The target is a dinitrogenase iron-molybdenum cofactor biosynthesis domain-containing protein from a Micrarchaeota archaeon, possibly a single domain of it. Its sequence is: MIEEYSFGRIVISGKEYSNDVILIGGKVYPEWWRRKGHFLSREDLGPILKAQIRTLIIGKGYNSVMRIGEDVREYCREKGIELIELGSREAVEKVNELMWGKRHATKDDADSAKPAKGIAAGIHLTC

The site is made mostly of loops. It includes the target's basic and aromatic stretch from W33 to H38, along with F7, Y62, N63, V65, T126 and C127, while strands contribute R9 and E16.

The binder is a 122-residue nanobody, numbered sequentially rather than by an antibody scheme. It starts as: QVQLVESGGGVVQAGGSLRLSCAASGSLEDVYQVAWYRQAPGNVRRLVAAIAVEIDKANYEDSVRGRFTISRDNAENTVSLQMNSLKPEDTAIYYCNVMRAGDGGGPYESSWGQGTQVTVSS

All structures and changes in binding here are computed, and none is confirmed by measurement. Each mutant is made from the best design so far, the incumbent, and compared with it. The first incumbent is the starting design, which cannot be placed reliably on the target.

Would E54T+D103S+G106W leave the nanobody binding any differently? Yes, more weakly, by prediction. The mutations remove an acid each from CDR2 and CDR3 and put a bulky indole on a flexible CDR3 position. Neither design has a dependable pose, so contacts cannot explain the loss.

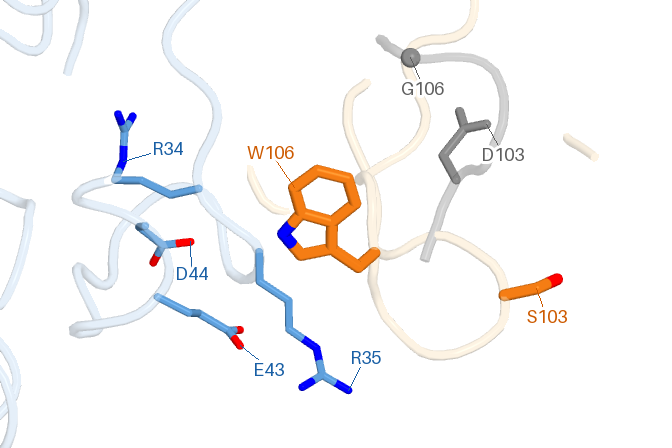
G106W and D103S are shown near target R34, R35, E43 and D44, with old side chains gray, new ones orange and target residues blue. Throughout, dashed lines are the polar contacts of just the one model drawn; the description keeps to bonds found in a majority of the models.

Does Y32H+N59R+G106R hurt or help binding? It is predicted to hurt. CDR1 gets a smaller ring, and CDR2 and CDR3 each gain an arginine. Extra positive charge may suit a basic site poorly, but the placement is too uncertain to tell.

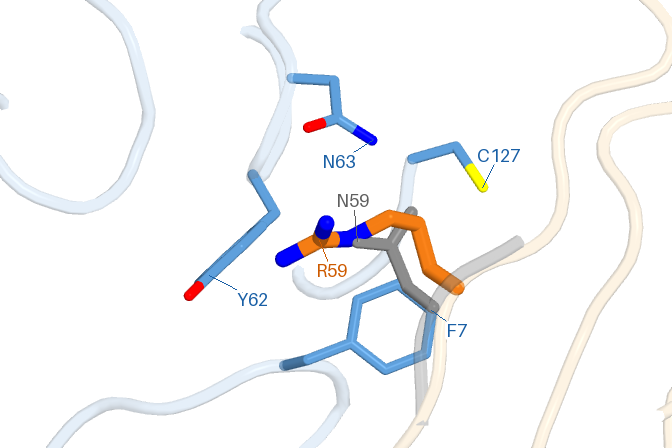
N59R is shown with target F7, Y62, N63 and C127.

Would A50F+N59R hurt the binder's grip? Yes, it is expected to weaken binding. Both CDR2 side chains grow considerably, and the pose stays unresolved. N59R has now appeared in two losing mutants, though never alone.

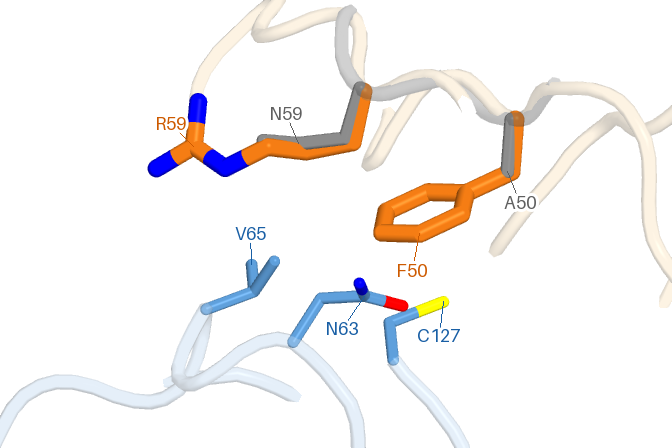
A50F and N59R are shown with target N63, V65 and C127.

Will the target be bound less tightly after I55E+P107G? Yes, less tightly, as modelled. A hydrophobic CDR2 residue becomes an acid, and CDR3 loses a proline that restricts its backbone. No trustworthy contacts say which matters.

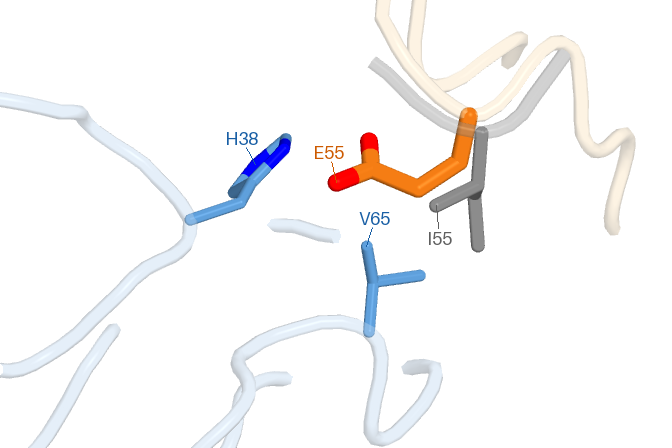
I55E is shown with target H38 and V65.

How does I55A+G106Y+P107G compare with the incumbent? It probably underperforms. This mutant trims the CDR2 isoleucine, adds a ring to CDR3 and loosens the backbone beside it, without settling into a clear binding mode.

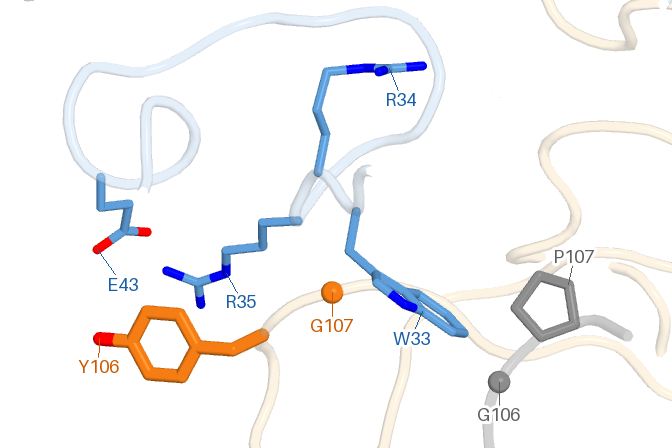
G106Y and P107G are shown with target W33, R34, R35 and E43.

Would I55K+D56G+Y108R change how well the nanobody binds? Yes, predicted binding is weaker. All three mutations make the binder more positive. Repulsion from the target's basic loop is again plausible, although no reliable structure supports the idea.

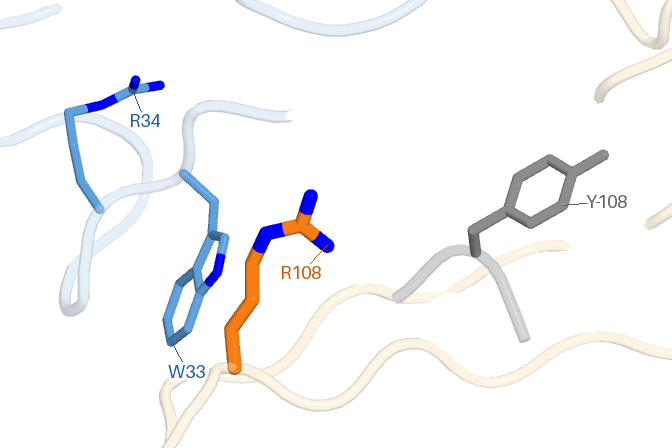
Y108R is shown with target W33 and R34.

Does A101V+G104A+P107E help or hurt? It hurts computed binding. CDR3 gains a branched side chain, loses a flexible glycine and trades proline for an acid. The contacts are unknown, but adding negative charge is evidently no guarantee of improvement.

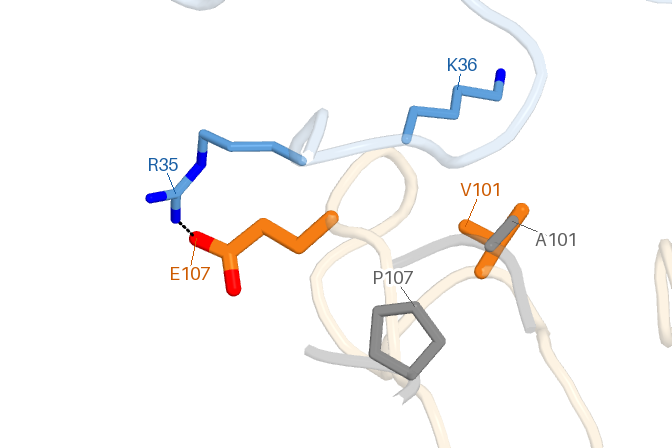
P107E and A101V are shown with target R35 and K36.

Would I55F+G106F loosen the binder's hold? Yes, the prediction is a weaker hold. Two phenylalanines offer more surface to bury, which pays only if the target has a matching place for them. No convincing pose emerges, and the starting design remains the incumbent.

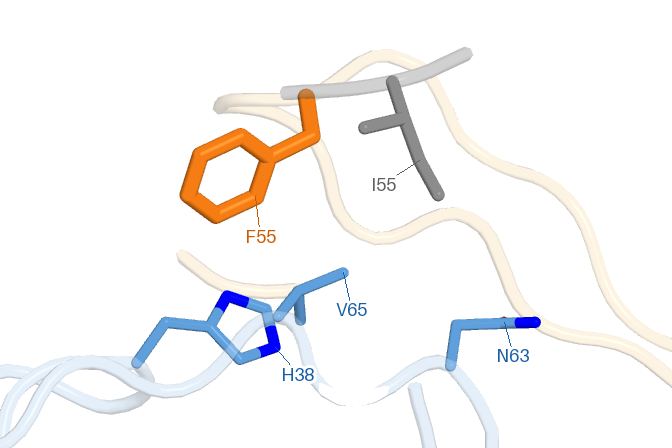
I55F is shown with target H38, N63 and V65.

Will the target be held less tightly after A101D? No, it is predicted to be held far more tightly. With alanine at this CDR3 position the binder has no dependable placement, and with aspartate it takes a defined one. D101 rests against target K36 and hydrogen-bonds to the backbone of target G37.

A short carboxylate is a good acceptor for a backbone NH, and the neighbouring lysine offers favorable charge, so D101 probably anchors CDR3 to the basic loop. Because the mutation comes alone, it earns the credit. A101D is carried forward.

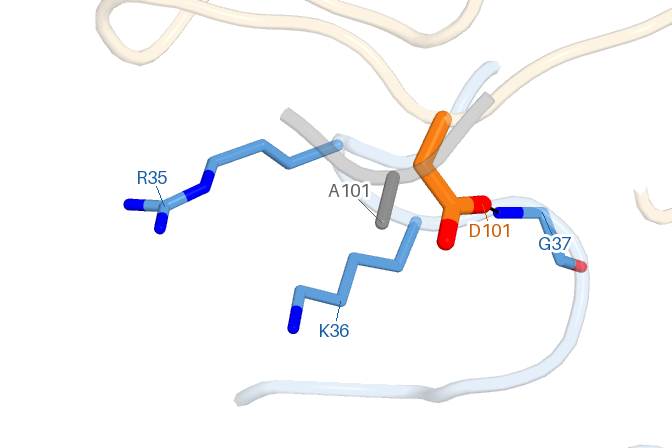
A101D is shown with target R35, K36 and G37.

How does Q33N+E54F+Y108G fare against this new incumbent? It probably underperforms by a wide margin. In the incumbent, binder Q33 hydrogen-bonds to target T126, while binder E54 hydrogen-bonds to target H38 and lies against H38 and V65. Binder Y108 meets target W33, R34 and G37 and shares a backbone hydrogen bond with R34.

The mutant shortens the first side chain, removes the second's polar group and deletes the third's ring, and the defined pose disappears. With three areas disturbed together, the blame cannot be divided.

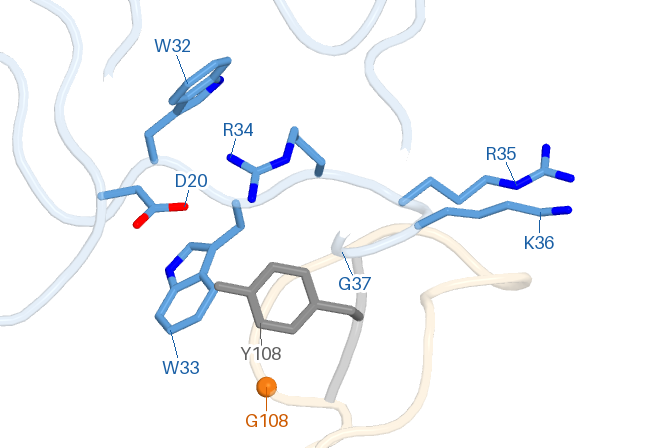
Y108G is shown with target D20 and the stretch from W32 to G37.

Would G102T+D103E make the nanobody bind any differently? Yes, more weakly in the prediction. Binder position 102 keeps its backbone hydrogen bond to the backbone of target R35, and neither acid at 103 makes a lasting contact, so the local contacts do not explain the drop. Elsewhere, the binder's framework R46 comes close to the like-charged target R9. That may cost something, as may a branched threonine where glycine let the loop bend freely.

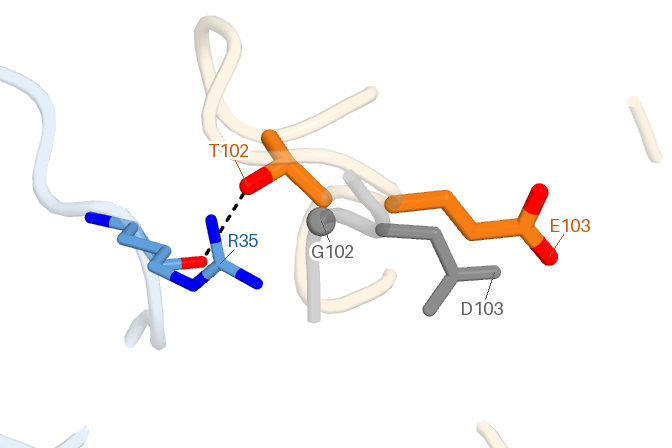
G102T and D103E are shown with target R35.

Is E54T+G102P a help or a hindrance? It is a large hindrance to predicted binding, and the binder can no longer be placed reliably. Proline restricts the backbone and has no amide hydrogen, either of which could upset the pairing of G102 with target R35. Threonine may also be too short to reach target H38 as E54 does.

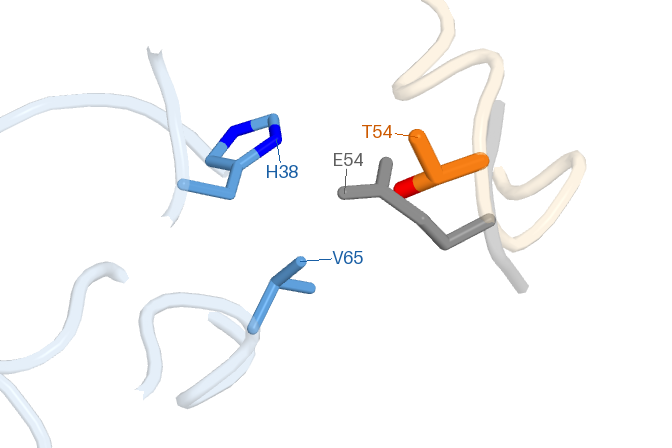
E54T is shown with target H38 and V65.

Would E54S+G102W hurt the binder's grip? Yes, it is expected to weaken it greatly. Binder S54 loses target H38 and only grazes V65, while W102 gives up the backbone bond to target R35 and finds no stable partner. The interface shifts: binder Y32 hydrogen-bonds to target H124, binder Q33 meets target C127, and binder R46 nears target R9.

Three different replacements of G102 have now accompanied losses. This suggests that the loop needs glycine there, although each came with a second mutation.

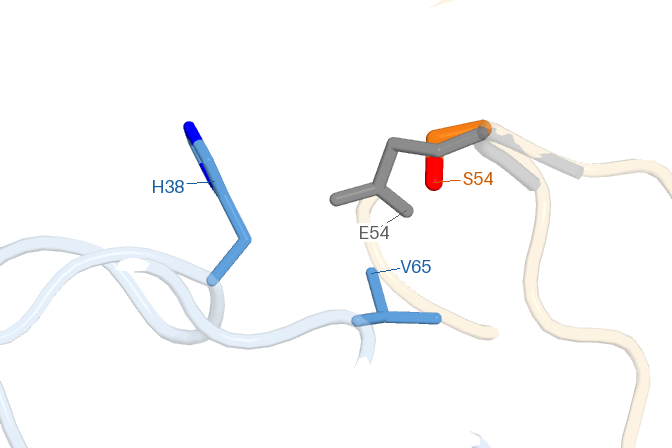
E54S is shown with target H38 and V65.

Will binding be less tight after I55Y+K57I+G106P? No, it is computed to be far tighter. In CDR2, I55 touched target N63 and V65, whereas Y55 concentrates on V65, and I57 keeps the lysine's contact with N63 without its charge. In CDR3, G106 only brushed target R35, but P106 sits against target W33. Proline rings pack well on aromatic faces and can also stiffen a loop.

Binder A52 and M99 gain contacts with target V65 and W33, respectively. Better hydrophobic packing is a reasonable explanation, though no single mutation can claim it. The gain comes even as binder E54 loses its contacts and binder R46 approaches target R9, so neither event alone dooms a design. All three mutations are kept.

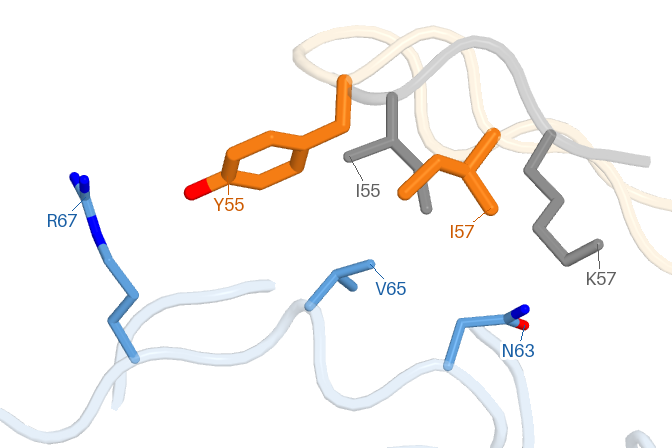
I55Y and K57I are shown with target N63, V65 and R67.

How does Y32N measure up to the incumbent? It probably falls far short. In CDR1, the binder's Y32 lies against target G37 and H38, which the smaller asparagine hardly reaches. Binder A52 also loses target V65, while binder L47 picks up target T126. Glycine leaves its backbone exposed, and a broad ring seems well suited to covering both it and the adjacent histidine. This single mutation isolates the tyrosine's value.

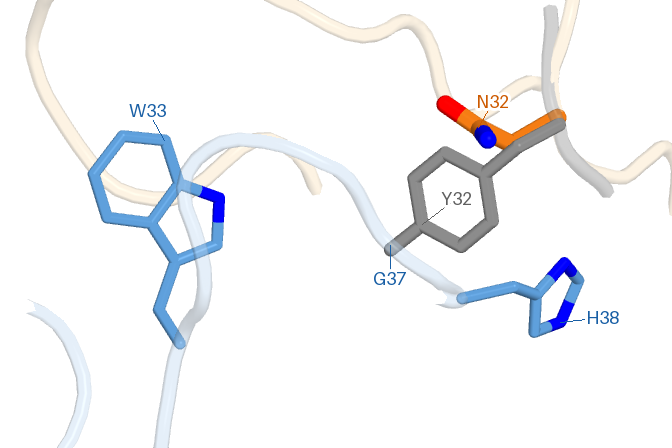
Y32N is shown with target W33, G37 and H38.

Would M99K+D103E leave binding any different? Yes, it is predicted to be stronger. Binder M99 gives up its packing on target W33, and K99 makes only a glancing contact with target N19. Where D103 had no regular partner, E103 lies against target R35.

The extra methylene may bring the acid within reach of that arginine. However, D103E made no such contact in the losing mutant with G102T, so any benefit seems to depend on the surrounding loop, and M99K may contribute. Both mutations join the incumbent.

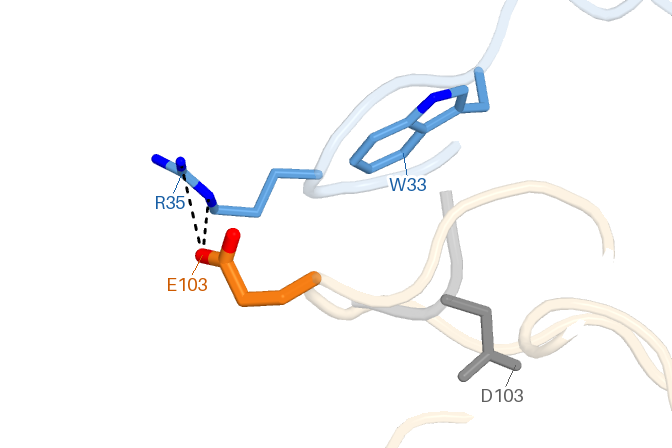
D103E is shown with target W33 and R35.

Does Q33E+E109P+S110Q hurt or help? Neither, as predicted binding is about the same. Binder E33 preserves the glutamine's hydrogen bond to target T126 and adds packing there. Binder positions 109 and 110, previously making little or no contact, now press on target W33, as does K99, but P106 loses that tryptophan. The new contacts may simply offset the lost one. The incumbent stays.

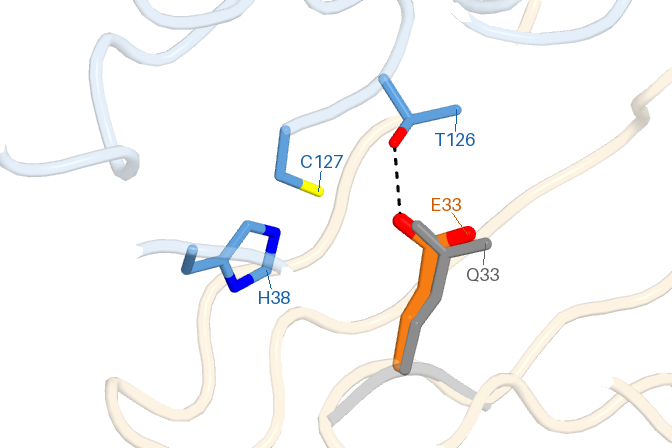
Q33E is shown with target H38, T126 and C127.

Would Y32S+Y55F+G105Y weaken the binder's grip? Yes, severely, according to the prediction. Binder S32 only skims target G37 and H38, where the tyrosine made solid contact. Binder F55 keeps target V65 and adds H38, and Y105 covers target W32 and W33, where glycine scarcely met W33.

Binder R46, L47 and K99 also gain packing, but A52, I57 and P106 lose their respective target partners V65, N63 and W33. Given the result of Y32N, the missing CDR1 ring is the likeliest cause, though it is not isolated here.

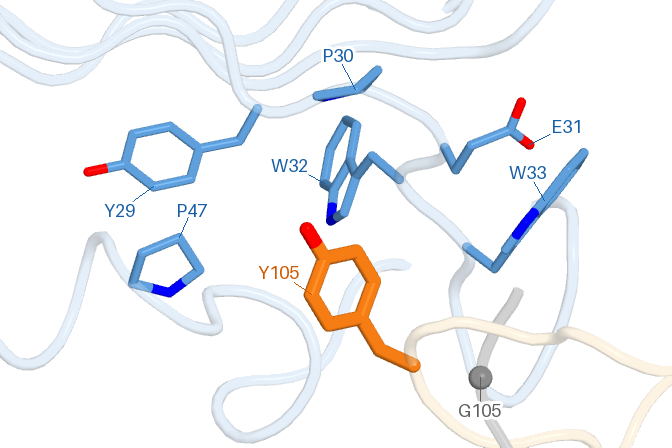
G105Y is shown with target Y29, P30, E31, W32, W33 and P47.

The best design overall is I55Y+K57I+M99K+A101D+D103E+G106P, which has a confidently modelled interface and is predicted to bind far better than the start. Its sequence is: QVQLVESGGGVVQAGGSLRLSCAASGSLEDVYQVAWYRQAPGNVRRLVAAIAVEYDIANYEDSVRGRFTISRDNAENTVSLQMNSLKPEDTAIYYCNVKRDGEGGPPYESSWGQGTQVTVSS

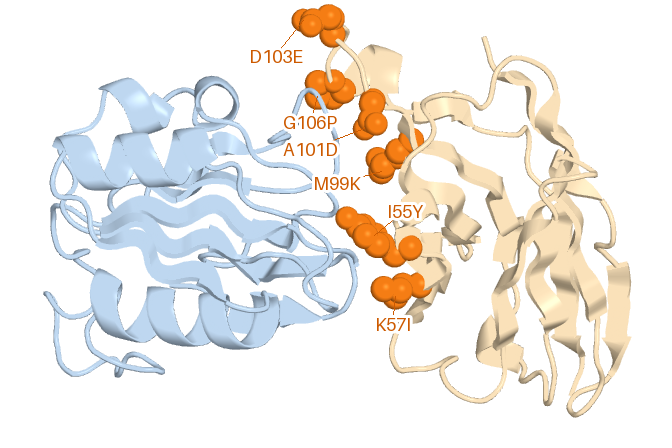
The final complex is shown with the target pale blue, the binder pale orange and the side chains that differ from the start as orange spheres.

The predictions favor a binder that grips the target's W33 to H38 loop with both CDR1 and CDR3. The firmest evidence is for aspartate at binder position 101, meeting target K36 and the G37 backbone, and a broad tyrosine ring at binder position 32, covering target G37 and H38. Combined mutations support glycine at 102 for backbone pairing with target R35, glutamate at 103 against that arginine, and proline at 106 on target W33.

They also favor largely uncharged packing around CDR2. Binder Y55 and A52 meet target V65, with A52 also touching C127, and binder I57 meets target N63. Binder L47 and A50 rest on target F7, while binder N59 lies among target F7, Y62 and N63 and hydrogen-bonds to the last. Binder position 33 supplies a hydrogen bond to target T126 as either glutamine or glutamate, and binder R46 forms a salt bridge with target E16 despite the nearby R9.

The changes to avoid, on these predictions, are shrinking binder Y32 and, less certainly, replacing G102 or adding several positive charges at once. New aromatic contacts are no assurance of a gain when the same mutant gives up the ring that covers target G37 and H38.